An isoleucine on one helix of the target, a carrier domain-containing protein from Corynebacterium maris, lay at the centre of the site, with acidic side chains around the edges. The binder was a nanobody. All structures and binding outcomes here were computed, and none was measured.

Target sequence: MADQLAAKLQQEEQVDSPTTTLGRIGEIVEKATGVESEQVTAGTSPSDLGVDSLSMIEITVRCEEAFGVRLDDATVLGFSTVGEFADYLDEHAAAEA

Starting nanobody: EVQLVESGGGLVQPGGSLRLSCAASGRTIEDFFIAWFRQAPGQEREFVAGIYGRLGFGLYADSVRGRFTNSRDNSKNTLYLQMNSLRAEDTAVYYCAAMEFEFGGDVEDPSNYDYWGQGTLVTVSS

Modelled complex:
Amino acid sequence: MADQLAAKLQQEEQVDSPTTTLGRIGEIVEKATGVESEQVTAGTSPSDLGVDSLSMIEITVRCEEAFGVRLDDATVLGFSTVGEFADYLDEHAAAEA
Amino acid sequence: EVQLVESGGGLVQPGGSLRLSCAASGRTIEDFFIAWFRQAPGQEREFVAGIYGRLGFGLYADSVRGRFTNSRDNSKNTLYLQMNSLRAEDTAVYYCAAMEFEFGGDVEDPSNYDYWGQGTLVTVSS
């Protein structure tokens, strides 16, 4: 019963799910840094994650690919938290449509 | 293939400034992580600064942080190294080098760089 499995998986993803913008950013951060995606919350800052410039490059490029948004260093460095970054991605991905 | 040509080296007094250029041709610098290395006589090549050509997140060796600034002008396919507060120990041949950026690579290791310029000499002398 494949339909029951799919429904159960959706019910078990409550907070910071991979289908939200924040959840997708968290998975990208985990790939780039090894930090568990659940530690990436709306209030998280780059300094909380200890992200170096190389990891920032990877996170930025992967977010551009995932959200279809063009980013630059000045824009990314202007955010204080991951939540602000997520809001920016939501606004600009929708604006491109 | 990308070809790199450095320029801007010269003789300068301690405390002075120079701006090095690395002009690229053949491919866009946006595809590469580009770094400056330097080599003084009798020394091994030393990482100085690096930047991803499409994004301006820069890395700097501790010995130059706060004094050197890398930047890029993608419309001219060129990178720059602004060198301020120069010291005698900054005397070296400066090389521009490029590698295809791969996540997890060691950008400070010169053996990972496939493309190199000819070098430009910087002499800091009182």

Numbering is sequential along each chain, with no antibody scheme, and residues belong to the binder unless marked as the target's. At the start, F33 (CDR1), Y52, L55 and F57 (CDR2) and F101 (CDR3) surrounded that isoleucine, target I57. R54 formed a salt bridge with target E64, as did framework R72 with target D73. Each step altered the parent, meaning the best design so far.

## Step 1: positions 57, 103 and 105

F57L, F103Y and G105I together were expected to help, and were carried forward. L57 kept the phenylalanine's contacts with target S53, M56, I57 and L77 but gave up D73 and V76, and L55 took over the valine. In CDR3, Y103 still lay against target E58, V61 and R62 and added a hydrogen bond to E65, a natural partner for its hydroxyl. I105 made no lasting contact. No single change could be credited.

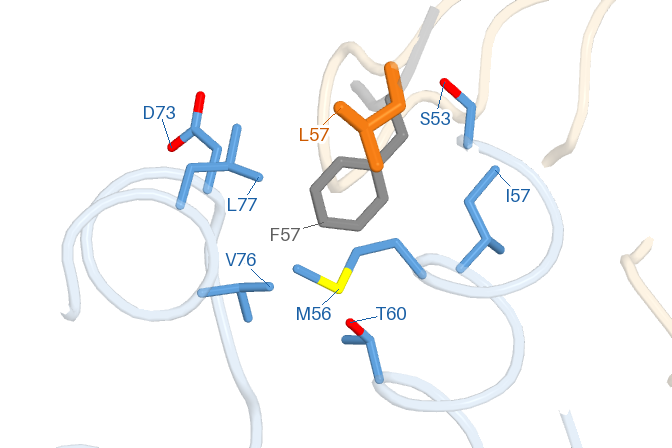
F57L beside target M56, I57, V76 and L77, with the old side chain gray, the new one orange and target residues blue. Throughout, dashed lines are the polar contacts of just the one model drawn; the discussion ignores those that don't recur across predictions.

## Step 2: positions 52 and 59

Y52D with L59F was expected to hurt badly, so the parent stayed. The variant could not be placed reliably on the target. Y52 had covered target I57 and V61, a nonpolar surface that probably suited aspartate poorly. L59 had rested on target S53 and L54, where a ring may have been too bulky.

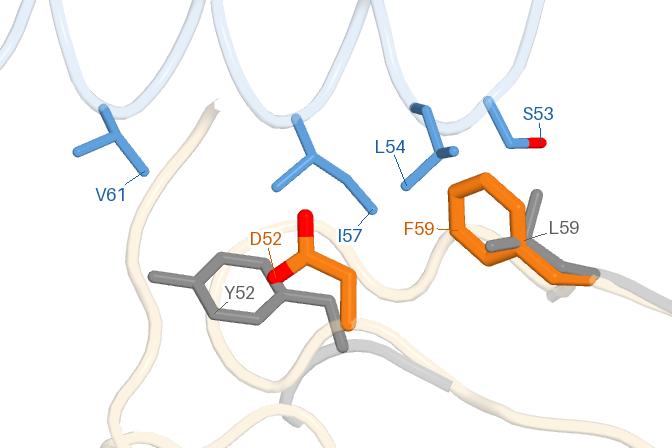
L59F and Y52D overlaid on the parent's pose, near target S53, L54, I57 and V61.

## Step 3: positions 33, 54 and 59

F33Y, R54E and L59W were expected to hurt greatly and were dropped. No dependable complex emerged. R54E put a negative charge where arginine had paired with target E64, a likely source of repulsion despite the nearby target R70. The added hydroxyl near target I57 and the large ring near target L54 may also have contributed.

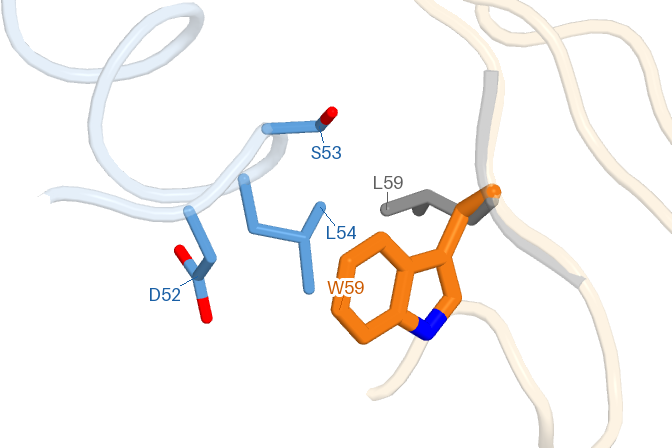
L59W overlaid on the parent's pose, beside target D52, S53 and L54.

## Step 4: positions 54 and 57

The pair R54A and L57R was expected to hurt severely. Its binding geometry was unresolved, but alanine could not keep the salt bridge to target E64. Arginine also brought a charge to the spot where leucine had met target M56, I57 and L77, a hydrophobic patch unlikely to accommodate it.

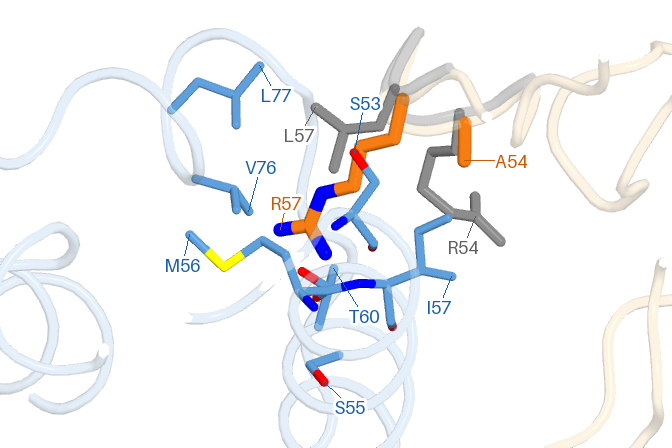
L57R and R54A overlaid on the parent's pose, with target M56, I57, V76 and L77.

## Step 5: positions 59 and 103

L59Y and Y103W were expected to hurt, and neither was kept. Y59 held target L54 but lost S53. W103 stayed against target E58 and R62 while losing V61 and the hydrogen bond to E65. The larger rings thus touched less of the target, which suggested a poorer fit.

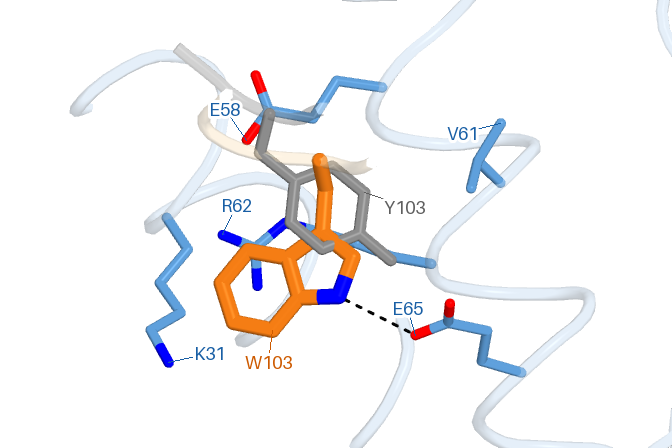
Y103W among target E58, V61, R62 and E65.

## Step 6: positions 52 and 101

Y52F and F101Y were expected to help, giving a new parent. F52 covered target I57 and V61 as tyrosine had, so the hydroxyl seemed dispensable on that nonpolar surface. Y101 kept target I57 and exchanged L54 for V61, while L59 lost target S53. These modest shifts did not reveal which change mattered.

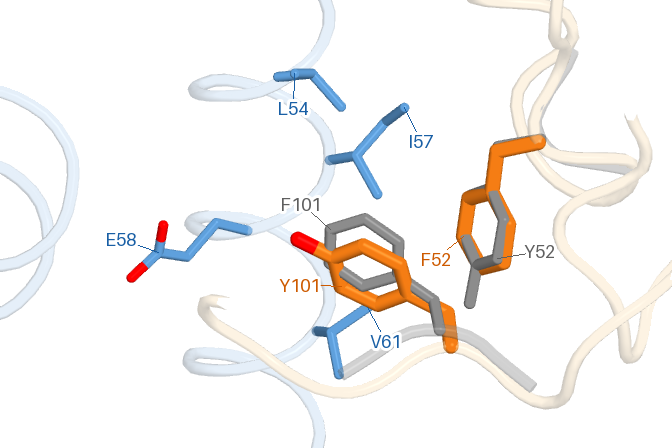
F101Y and Y52F with target L54, I57, E58 and V61.

## Step 7: positions 30, 54 and 103

Combining E30Q, R54N and Y103K was expected to hurt a great deal. The model found no convincing placement. E30 had only grazed target R70, whereas R54 had supplied the charge opposite target E64, which asparagine lacked. Lysine might have suited target E58 and E65, but it removed the ring from V61 and put a like charge near R62.

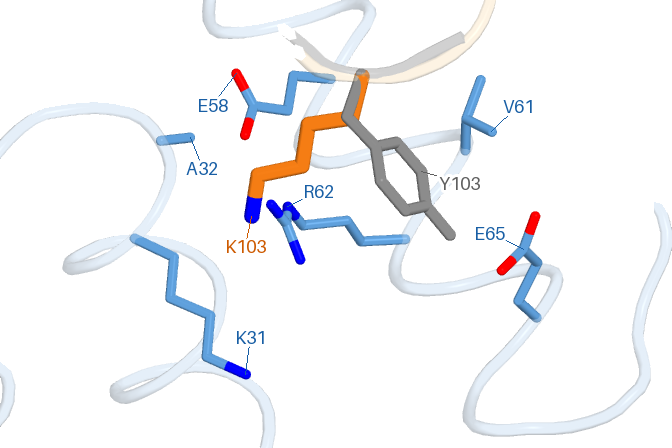
Y103K overlaid on the parent's pose, among target E58, V61, R62 and E65.

## Step 8: positions 56 and 58

G56S and G58S in CDR2 were expected to hurt and were set aside. G56 had made no stable contact, while S56 hydrogen-bonded to target D73 through both backbone and side chain. S58 preserved glycine's backbone bond to target S53. However, L57 lost target L77, so the new polar bonds may have come at the cost of hydrophobic packing.

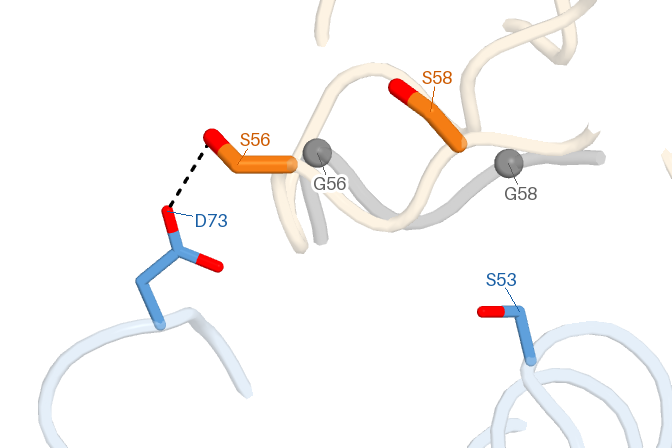
G58S and G56S beside target S53 and D73.

## Step 9: positions 56 and 57

G56S, now paired with L57I, was expected to hurt. S56 again bonded to target D73. The isoleucine kept target M56 and L77 and gained S53, but lost the central target I57. Branching close to the backbone may have fitted this patch less well than leucine's shape.

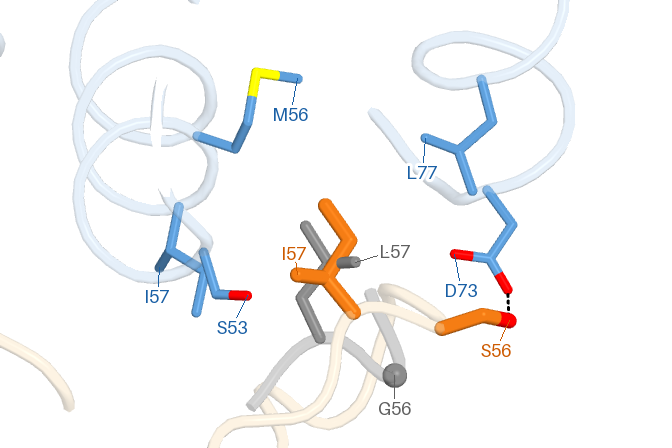
L57I and G56S with target S53, M56, I57, D73 and L77.

## Step 10: positions 30 and 57

E30Q with L57I was also expected to hurt. Q30 only brushed target R70 and D72. This time the isoleucine touched target S53, M56 and I57 but missed L77, again covering only part of leucine's patch. In CDR3, V107 lost target L54.

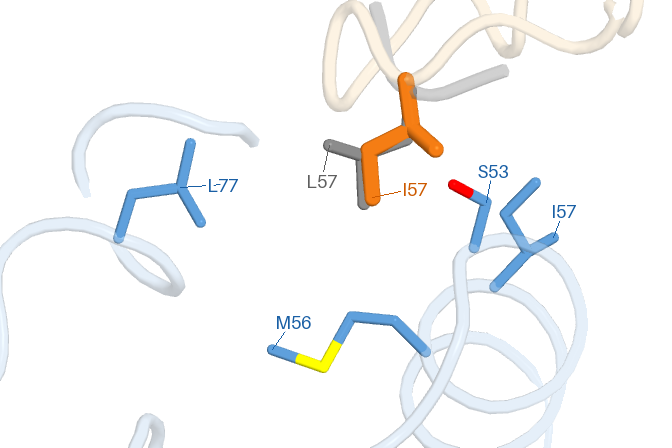
L57I beside target S53, M56, I57 and L77.

## Step 11: positions 30, 57 and 103

E30W, L57V and Y103E were expected to hurt heavily. Without a trustworthy pose, the cause could only be inferred. Valine was probably too short to span target M56, I57 and L77, and glutamate risked repulsion from target E58 and E65. Tryptophan removed a negative charge near target R70.

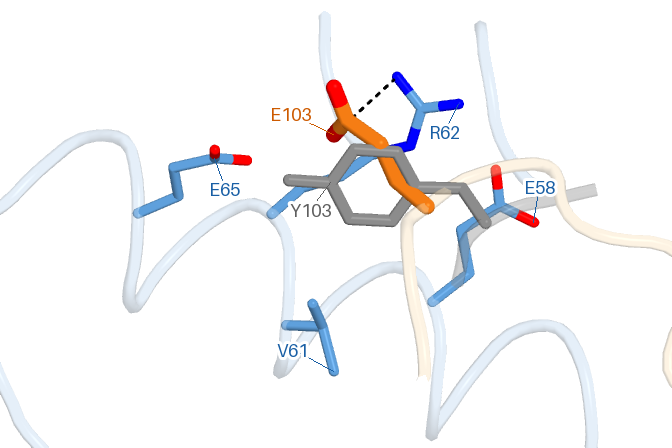
Y103E with target E58, V61, R62 and E65.

## Step 12: positions 52 and 103

The changes F52L and Y103N were expected to hurt substantially. L52 retained target I57 but no longer reached V61. N103 still touched target E58, V61 and R62, yet lost both the packing and the hydrogen bond with E65. The smaller side chains apparently lacked the reach of the rings.

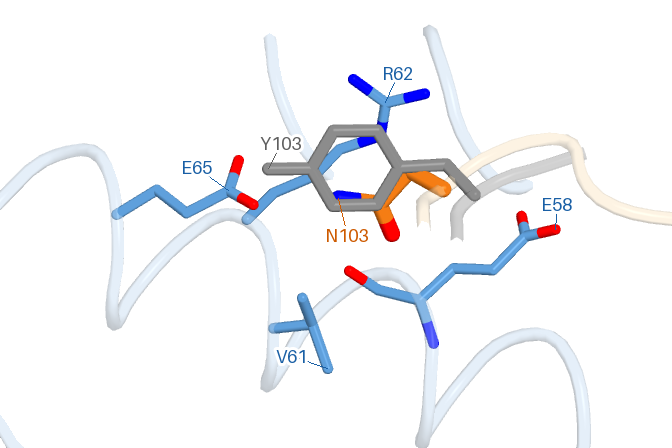
Y103N among target E58, V61, R62 and E65.

## Step 13: positions 59 and 101

L59G and Y101N were expected to hurt sharply. No credible arrangement was found for the complex. Glycine removed the side chain that had covered target L54, and a small polar amide replaced the ring over target I57 and V61. Both probably stripped away hydrophobic contact.

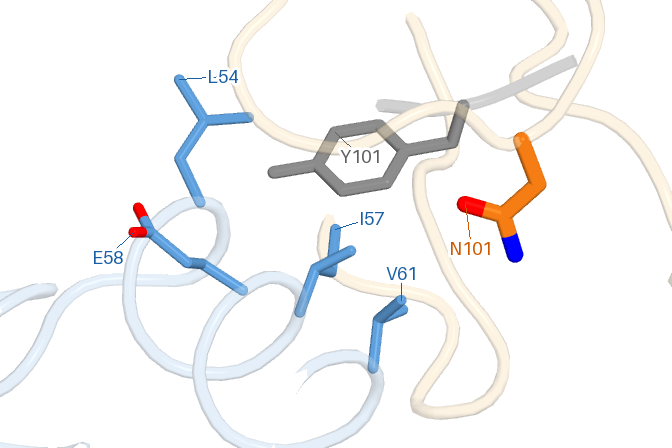
Y101N overlaid on the parent's pose, near target L54, I57, E58 and V61.

## Step 14: positions 57 and 101

L57I alongside Y101W was expected to hurt badly. The isoleucine met target S53 and I57 but lost M56 and L77, and W101 kept target I57 while trading V61 for L54. L55 also lost target V76, and D31 in CDR1 lost its salt bridge to target R70. Such scattered losses suggested that the binder had shifted.

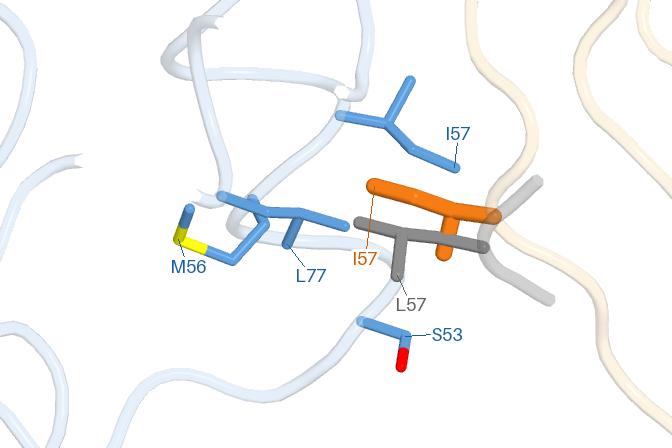
L57I with target S53, M56, I57 and L77.

## Step 15: positions 30, 52 and 58

E30S, F52Y and G58P were expected to hurt. Their own contacts explained little: S30 still skimmed target R70, Y52 covered target I57 and V61, and P58 kept the backbone bond to target S53. Nearby, L57 and L59 gained target S53, but L57 lost target I57, perhaps because proline reshaped the loop.

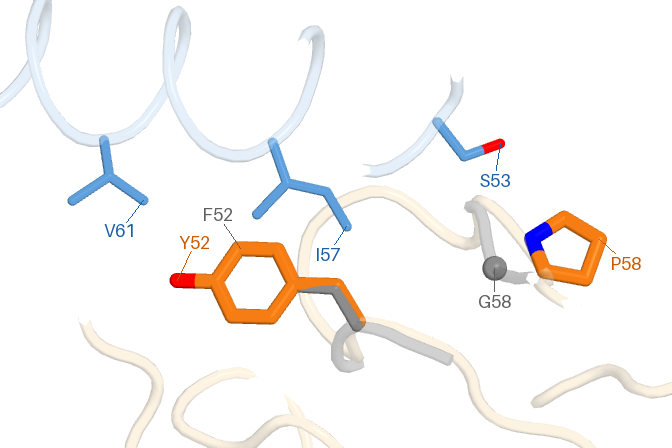
F52Y and G58P beside target S53, I57 and V61.

## Step 16: positions 31 and 55

D31K and L55D were expected to hurt greatly. The binder's position became uncertain. Lysine replaced the salt-bridge partner of target R70 with a like charge. L55 had nestled among target I57, T60, D72 and V76, where aspartate would likely lose nonpolar contact and repel D72.

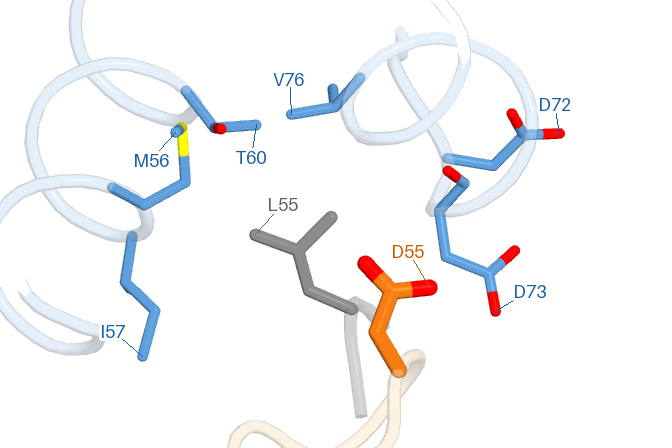
L55D overlaid on the parent's pose, among target I57, T60, D72 and V76.

## Step 17: positions 59, 101 and 103

Together, L59W, Y101P and Y103F were expected to hurt severely. No reliable pose remained. Proline removed the aromatic cover from target I57 and V61 and may have bent CDR3, while phenylalanine could not hydrogen-bond to target E65. Tryptophan was again a bulky replacement beside target L54.

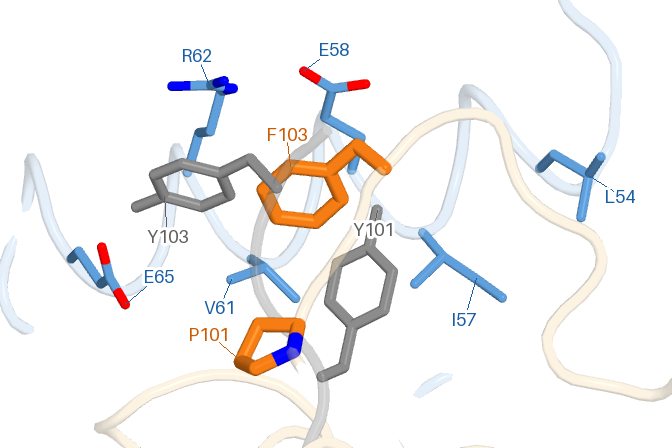
Y103F and Y101P with target L54, I57, V61, R62 and E65.

## Step 18: positions 55 and 59

L55W with L59V was expected to hurt a great deal. W55 kept leucine's partners and added target M56 and D73, and V59 held target L54. F33 gained target L54, and G56 made a backbone bond to target D73. Yet L57 lost target M56 and I57, suggesting that the large ring had crowded out its neighbour.

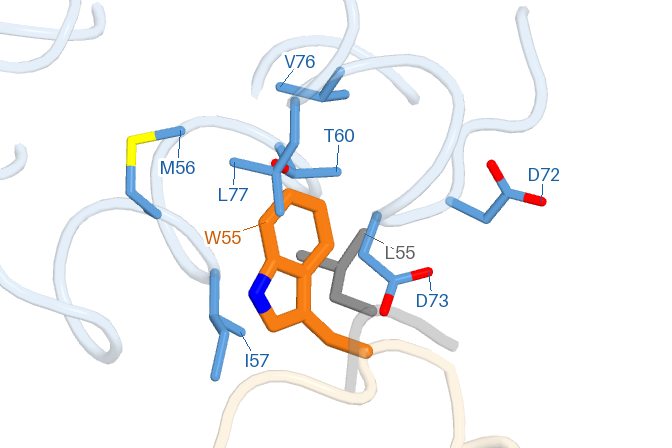
L55W among target M56, I57, T60, D72, D73 and V76.

## Step 19: positions 58 and 99

G58S and M99F were expected to help, and both were kept. S58 maintained the backbone bond to target S53, and neither methionine nor phenylalanine at 99 touched the target consistently, so the contacts did not explain the gain. F99 may have supported CDR3 from within. The contrast with step 8 suggested that G56S had been the burden there, or that M99F supplied the benefit here.

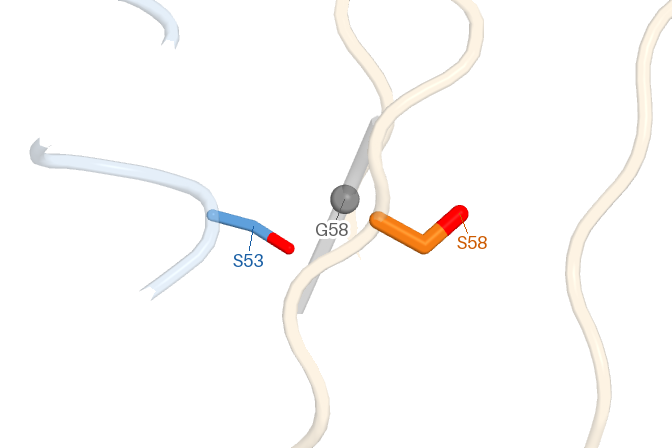
G58S beside target S53.

## What the predictions favor

The best design came from step 19 and carried Y52F, F57L, G58S, M99F, F101Y, F103Y and G105I. It was predicted to bind far better than the start, with moderate confidence in its interface.

Final nanobody: EVQLVESGGGLVQPGGSLRLSCAASGRTIEDFFIAWFRQAPGQEREFVAGIFGRLGLSLYADSVRGRFTNSRDNSKNTLYLQMNSLRAEDTAVYYCAAFEYEYGIDVEDPSNYDYWGQGTLVTVSS

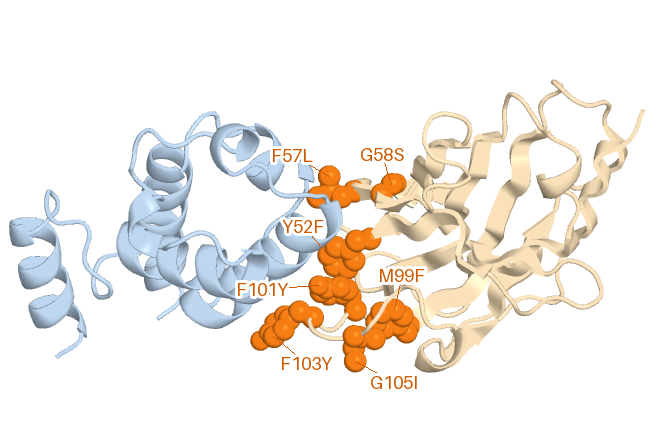
The whole final complex, with the target pale blue, the binder pale orange and side chains that differ from the start as orange spheres.

Because changes always came in groups, the preferences at single positions were inferred. The predictions favored a hydrophobic core around target I57: F52 and Y101 reaching to target V61, L55 to target V76, and L57 spanning target M56 and L77. L59 and V107 covered target L54. At the rim, they favored tyrosine at 103 bonding to target E65, arginines at 54 and 72 opposite target E64 and D73, and acids at 30 and 31 facing target R70. The backbone at 58 held target S53.

They disfavored variants that put charge into the core, removed R54, replaced G56 with serine, or used isoleucine or valine at 57. Smaller nonaromatic residues at 52, 101 or 103 fared poorly, as did tryptophan wherever it was tried. Extra contacts were not enough when L57 lost part of its hydrophobic patch.